# Side-chain swaps in an antibody Fv against an Enterococcus protein

The target is a putative Se/S carrier protein-like domain-containing protein from Enterococcus.

Target sequence (residues unprefixed): MVKEWLIVTFETEYDALHFSNLCKQAKLEGRLMPIPRKLSAGCGISWRAEPELESAIQVLIQQHSTDLSCEVVKINL

Starting Fv (heavy chain H: and light chain L:, each numbered sequentially): VH: QVQLVQSGAEVKKPGASVKVSCKASGYTFTDSLIHWVRQAPGQGLEWMGRISFKKGTIKYAPRLQDRVTMTRDTSTSTVYMELSSLRSEDTAVYYCARSYGFDVMGYWGQGTTVTVSS VL: DVVMTQSPLSLPVTLGQPASISCKSSQSSPEFDGYSLLHWFQQRPGQSPRRLIYKTSNRDSGVPDRFSGSGSGTDFTLKISRVEAEDVGVYYCMQEGHKSYTFGQGTRLEIK

Predicted starting complex, target first:
Amino acid sequence: MVKEWLIVTFETEYDALHFSNLCKQAKLEGRLMPIPRKLSAGCGISWRAEPELESAIQVLIQQHSTDLSCEVVKINL
Amino acid sequence: QVQLVQSGAEVKKPGASVKVSCKASGYTFTDSLIHWVRQAPGQGLEWMGRISFKKGTIKYAPRLQDRVTMTRDTSTSTVYMELSSLRSEDTAVYYCARSYGFDVMGYWGQGTTVTVSS
Amino acid sequence: DVVMTQSPLSLPVTLGQPASISCKSSQSSPEFDGYSLLHWFQQRPGQSPRRLIYKTSNRDSGVPDRFSGSGSGTDFTLKISRVEAEDVGVYYCMQEGHKSYTFGQGTRLEIK
Repeated sequence: MVKEWLIVTFETEYDALHFSNLCKQAKLEGRLMPIPRKLSAGCGISWRAEPELESAIQVLIQQHSTDLSCEVVKINL
Repeated sequence: QVQLVQSGAEVKKPGASVKVSCKASGYTFTDSLIHWVRQAPGQGLEWMGRISFKKGTIKYAPRLQDRVTMTRDTSTSTVYMELSSLRSEDTAVYYCARSYGFDVMGYWGQGTTVTVSS
Repeated sequence: DVVMTQSPLSLPVTLGQPASISCKSSQSSPEFDGYSLLHWFQQRPGQSPRRLIYKTSNRDSGVPDRFSGSGSGTDFTLKISRVEAEDVGVYYCMQEGHKSYTFGQGTRLEIK
């Protein structure tokens, strides 16, 4: 069955690694993985998590708005 | 396989502008980043900026941001770099290079020599 | 801004001997699974640059195993275990940073 996921996409691997480290520090569960075919970005990796983390992820992004460049989407995979 | 083919050599006067093209071919054009890197005679590599091929998002090196403009034409798989108000110190070989996925600057164009002289 | 400092800038080497090139960054980048976004490029005389090593220690396809990269934090090294004539050229490290890319000044490797 199709499942909804929270996906964060990046323009660079630097952004992806920085984001992943910030999530680890905040104990937000998710993982880096190849970007899904339905999406496109400059970087070939994305961060995937359960959709329920969206509010926490948006707060994290806002706190780091000067040193993160990323987009958040929810998609069915 | 990915190929990056650049436009030919240019000779310019100080104060003019130059526009160099870089045409990409091969699979996977969509979210590539195309970088521009220049190399003055006998000198090292200097990153000038990059443009995302699909979205057109741009970052310029701060030292050059007032004089460099990058554009792209997705229908021809081509990116352009224009450098204005040319000075003699802009004499260099200008390279384009592609990043995609995990592949950072893995493919380079052949280079375009730009000579700025009186 | 990030500054990448290479040493030595000139490296004459006898054929068959090892060579070692140092690259130091003024700022570290994020690490993941023991790698940093530090890459090495080779430019042979008259040619475009070519990537040799990506993400600290991973050899690109077609790069001989005599090339190896190592390091972490701000200190990185490229080693050639046995220099061959085809290795002549200039070697650059490059660090990915926040929305920028910084090359070292280059190390010219020559056969003496």

Every structure and binding outcome here comes from computational prediction, not measurement.

## L:p.Pro30Met/L:p.His98Trp

What do bigger side chains do in CDR-L1 and CDR-L3? The mutant ranks worse. In the parent, L:Pro30 rests against Tyr14, Leu17 and His18, while L:His98 touches Tyr14 and Asp67 and hydrogen-bonds to the Thr66 backbone. The mutant cannot be placed reliably, so the cause is unclear.

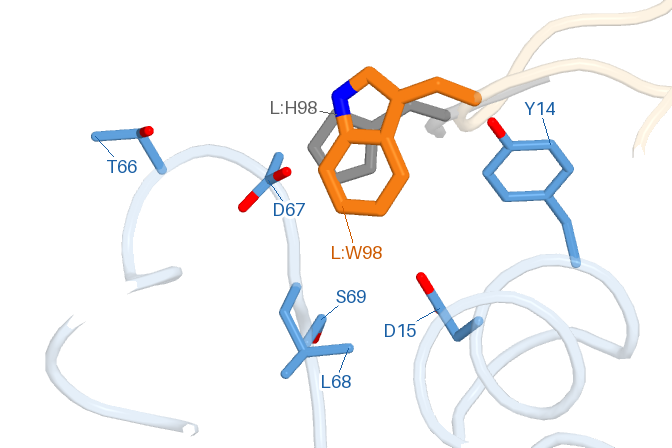
L:p.His98Trp near Tyr14, Thr66 and Asp67, with the old side chain gray, the new orange and target residues blue. Here and below, any dashes link polar atoms that lie close in one sampled model; a bond that most other predictions lack is treated as absent in the text.

## H:p.Ser52Asn/H:p.Gly101Arg

What if small residues in CDR-H2 and CDR-H3 grow? The modelled interaction gets stronger, making this the parent. H:Ser52 had no lasting partner, whereas H:Asn52 hydrogen-bonds to Glu11. H:Gly101 only grazed Cys43 and Gly44; H:Arg101 lies against Gly44 and bonds backbone to backbone with Gly42. Either swap could account for the gain.

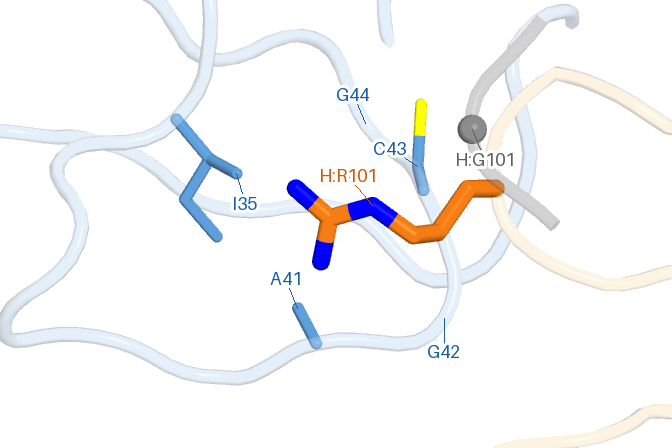
H:p.Gly101Arg beside Ile35 and Ala41 through Gly44.

## L:p.Leu37Tyr/L:p.Glu96Asp

How about a ring in CDR-L1 and a shorter acid in CDR-L3? This is computed to be unfavorable. The pose moves, and L:Tyr37 keeps Glu13 but trades leucine's Tyr14 and Leu17 contacts for Ile45. Where L:Glu96 brushed Tyr14, L:Asp96 sits near Glu13, probably repelling it.

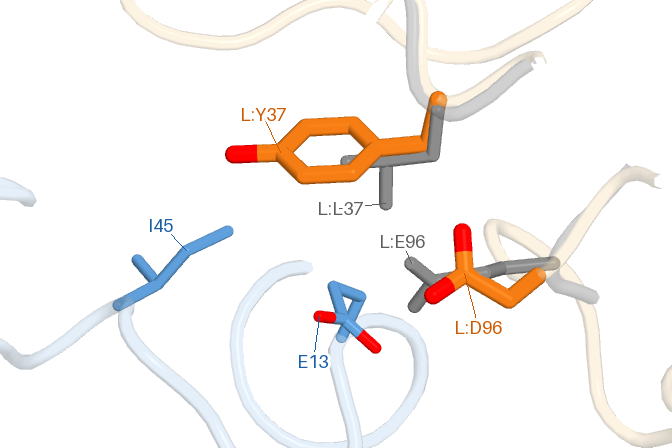
L:p.Leu37Tyr/L:p.Glu96Asp near Glu13 and Ile45, with the parent overlaid on the new pose.

## H:p.Leu33Ile/H:p.Val104Gln

What comes of moving a branch in CDR-H1 and adding an amide in CDR-H3? The mutant ranks better and becomes the parent. H:Ile33 retains the Glu11 contact and adds Gly42. Unlike the unengaged valine, H:Gln104 hydrogen-bonds to the Gly42 backbone, and H:Arg101 gains bonds to the Leu39 and Ala41 backbones. This target loop's small residues plausibly leave its main chain open to polar partners.

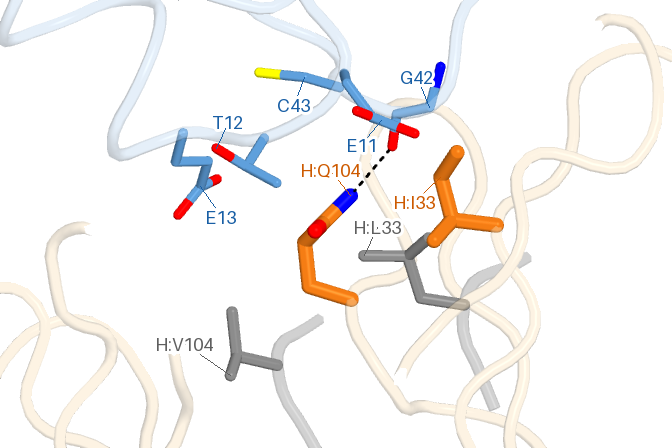
H:p.Leu33Ile/H:p.Val104Gln with Glu11, Glu13 and Gly42.

## H:p.Lys55Asp/H:p.Gln104Leu

And if a CDR-H2 charge reverses while that amide turns nonpolar? The modelled interaction gets weaker. The H:Lys55 salt bridge to Glu71 and the H:Gln104 bond to Gly42 both vanish, and neither replacement finds a stable partner. Either loss may matter.

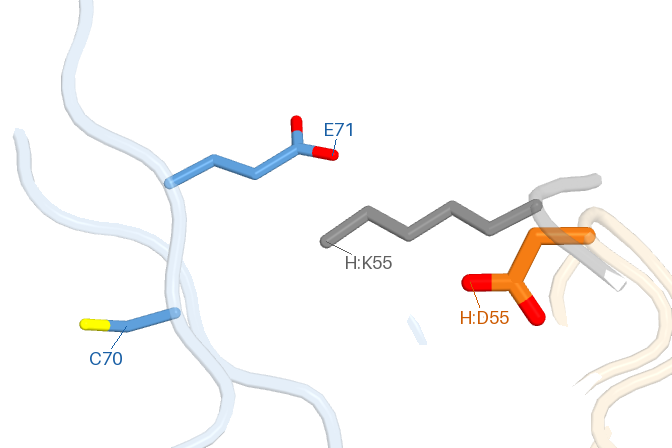
H:p.Lys55Asp near Cys70 and Glu71.

## L:p.Phe32Tyr

Does a hydroxyl on this CDR-L1 ring matter? The ranking is essentially unchanged, and the parent stays. The ring keeps the target's Leu32 and exchanges Leu17 for Ser20, apparently an even trade.

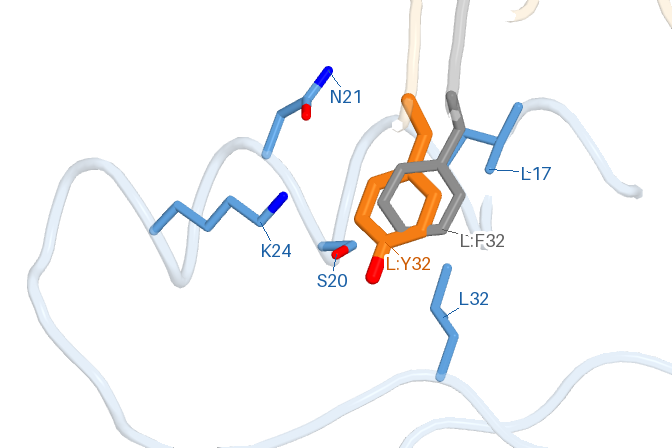
L:p.Phe32Tyr among the target's Leu17, Ser20 and Leu32.

## H:p.Lys55Arg/L:p.Glu96Ala

What follows from changing the CDR-H2 base and removing the CDR-L3 acid? The pair is computed to be favorable and is carried forward. H:Arg55 preserves the Glu71 salt bridge. L:Glu96 had bonded to the Glu13 and Tyr14 backbones while holding its charge near Glu13; alanine merely skims Tyr14. Relieved repulsion may outweigh losing those bonds and the H:Arg50 bridge to Glu11, though neither swap is tested alone.

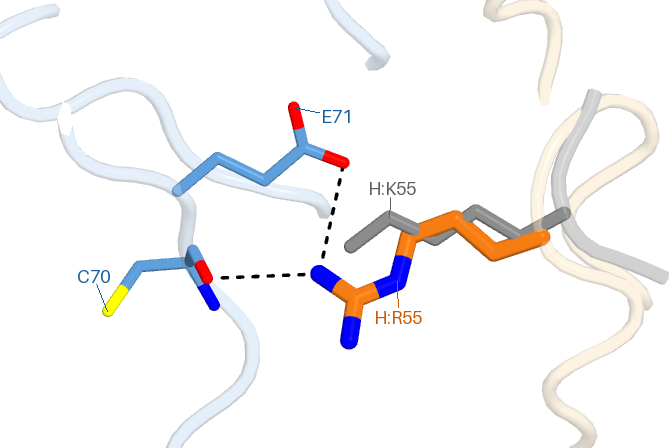
H:p.Lys55Arg beside Cys70 and Glu71.

## H:p.Arg50Ser/L:p.Tyr35Gln

What about smaller polar residues in CDR-H2 and CDR-L1? The mutant ranks about level, so the parent remains. Serine gives up arginine's contact with Thr12, and neither L:Tyr35 nor L:Gln35 engages the target consistently. A new salt bridge from H:Lys59 to Asp15 may compensate.

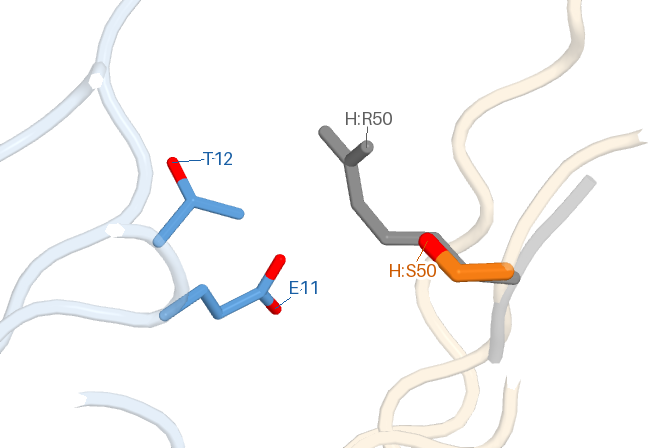
H:p.Arg50Ser near Glu11 and Thr12.

## L:p.His98Leu

How does leucine compare with histidine in CDR-L3? It ranks better, giving a new parent. Both residues scarcely reach Tyr14, so local contacts do not explain this. The effect may be indirect: H:Arg50 regains its Glu11 bridge, and H:Arg101 reaches Ile35 and the Pro36 backbone.

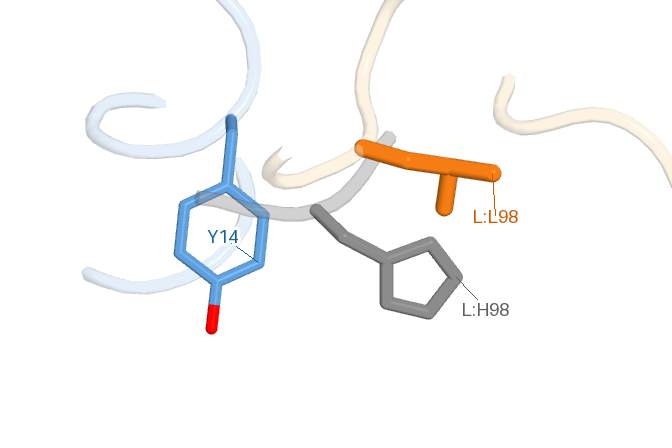
L:p.His98Leu beside Tyr14.

## H:p.Asp31Ser/H:p.Ser99His

What happens when CDR-H1 loses an acid and CDR-H3 gains a ring? The modelled interaction gets much weaker. H:Asp31 nestled against Ser40 and Ala41, with a main-chain bond to Gly42; serine just grazes Ser40. H:Ser99 hardly met Gly42, while H:His99 bonds to Glu13 and touches Cys43. These gains apparently cannot offset the lost loop contacts and a rearrangement around Glu11.

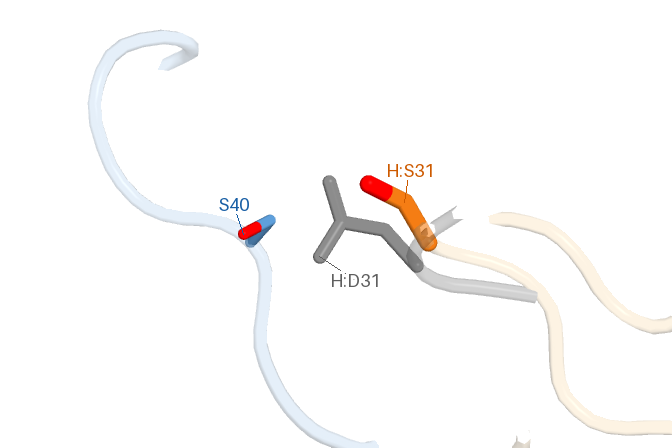
H:p.Asp31Ser near Ser40, with the parent overlaid on the new pose.

## H:p.Asn52Asp/L:p.Gly97Ala

How do an acid in CDR-H2 and a methyl in CDR-L3 fare? They rank far worse, with no dependable binding geometry. H:Asn52 hydrogen-bonded to Glu11, which aspartate would probably repel. L:Gly97 lay just within reach of Glu13, Tyr14 and Leu17, where alanine might crowd.

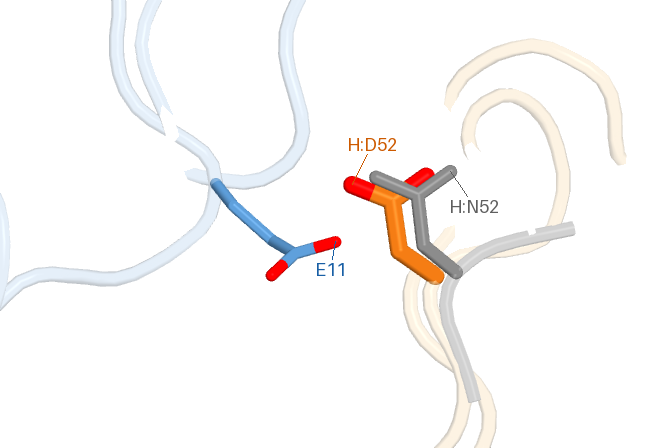
H:p.Asn52Asp near Glu11, with the mutant overlaid on the parent's pose.

## H:p.Thr57Asn/L:p.Lys99Met

What of an amide in CDR-H2 and an uncharged side chain in CDR-L3? This is computed to be strongly unfavorable. H:Thr57 hydrogen-bonded to Glu11, and L:Lys99 leaned on Tyr14. Disturbing either could be costly, but the mutant's placement is too uncertain to tell.

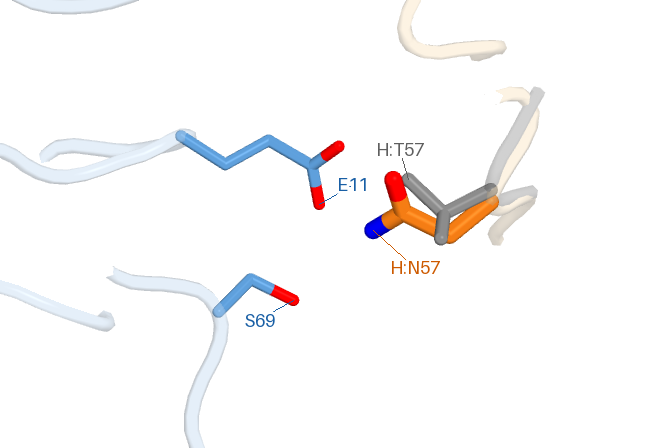
H:p.Thr57Asn near Glu11 and Ser69, with the mutant overlaid on the parent's pose.

## H:p.Tyr100Val/L:p.Lys99Leu

How do branched hydrocarbons serve in CDR-H3 and CDR-L3? The mutant ranks far worse. H:Tyr100 both touched and hydrogen-bonded to Ser40; valine, shorter and lacking a hydroxyl, only brushes Gly42. L:Leu99 retains little of lysine's contact with Tyr14. Both positions may need reach.

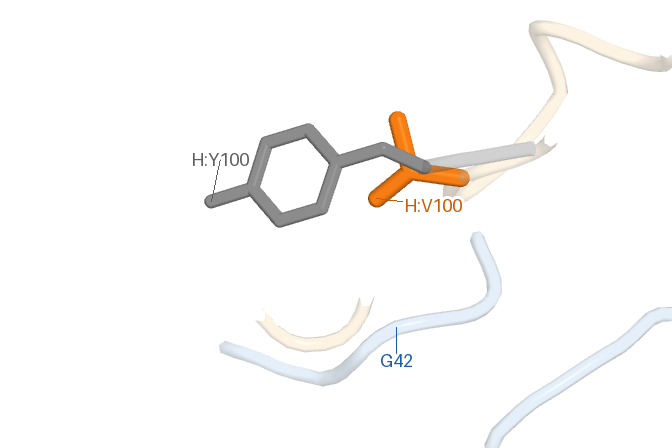
H:p.Tyr100Val near Gly42, with the parent overlaid on the new pose.

## H:p.Phe102Ser/L:p.Leu98Pro

What if CDR-H3 takes a serine and CDR-L3 a proline? The modelled interaction gets far weaker. H:Phe102 covered Pro34, Ile35 and Gly44; in an altered pose, serine instead makes a main-chain bond to Gly42. L:Pro98 meets Tyr14 more fully than leucine did, but lost hydrophobic packing or proline's backbone constraint may dominate.

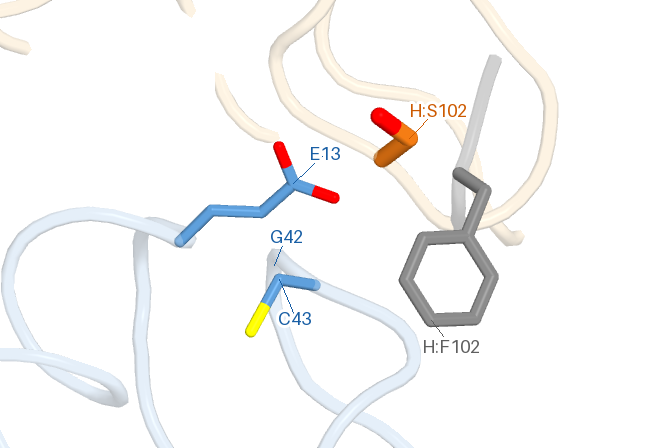
H:p.Phe102Ser near Glu13, Gly42 and Cys43, with the parent overlaid on the new pose.

## L:p.Tyr101Ser

What does trimming this CDR-L3 ring do? The swap is computed to be unfavorable. Tyrosine only skimmed Thr12, and serine holds no contact, which explains little. Since H:Arg101 also loses Ile35, the ring may support neighboring binder loops.

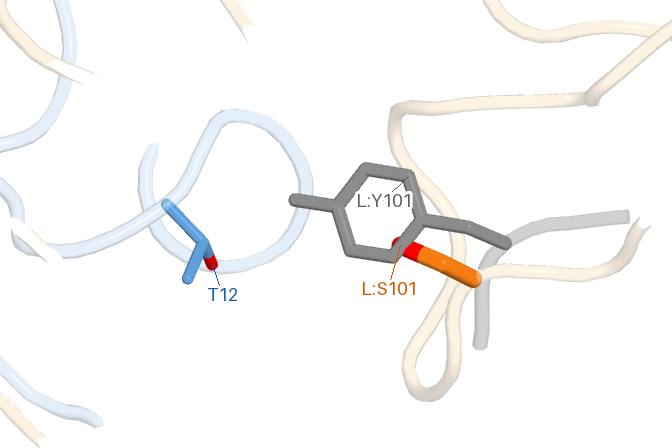
L:p.Tyr101Ser near Thr12.

## The resulting design and what the target favors

The best design ranks far better than the start and carries H:p.Leu33Ile/H:p.Ser52Asn/H:p.Lys55Arg/H:p.Gly101Arg/H:p.Val104Gln/L:p.Glu96Ala/L:p.His98Leu.

Final Fv: VH: QVQLVQSGAEVKKPGASVKVSCKASGYTFTDSIIHWVRQAPGQGLEWMGRINFKRGTIKYAPRLQDRVTMTRDTSTSTVYMELSSLRSEDTAVYYCARSYRFDQMGYWGQGTTVTVSS VL: DVVMTQSPLSLPVTLGQPASISCKSSQSSPEFDGYSLLHWFQQRPGQSPRRLIYKTSNRDSGVPDRFSGSGSGTDFTLKISRVEAEDVGVYYCMQAGLKSYTFGQGTRLEIK

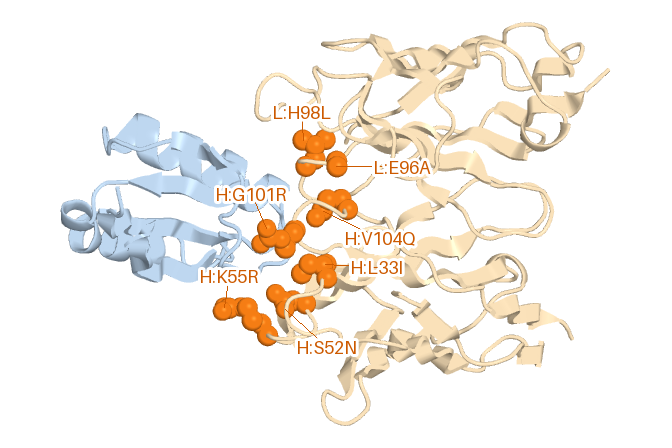
The final complex, with the target pale blue, the binder pale orange and changed side chains as orange spheres.

Most swaps come paired, so individual preferences are largely inferred. Facing the target's acids, the predictions favor donors and positive charges: H:Arg50, H:Asn52 and H:Thr57 around Glu11, though H:Arg50 appears replaceable, and H:Arg55 at Glu71.

Along the target's Pro34 to Gly44 stretch, they favor hydrogen bonding from H:Asp31, H:Tyr100, H:Arg101 and H:Gln104, with nonpolar packing from H:Ile33 and H:Phe102. On the light chain, they favor keeping an aromatic at L:32, a long side chain at L:99 against Tyr14, leucine at L:37 and L:98, and tyrosine at L:101.

They disfavor acids at H:52, H:55 or L:96, near the target's glutamates, and small replacements for the CDR-H3 rings.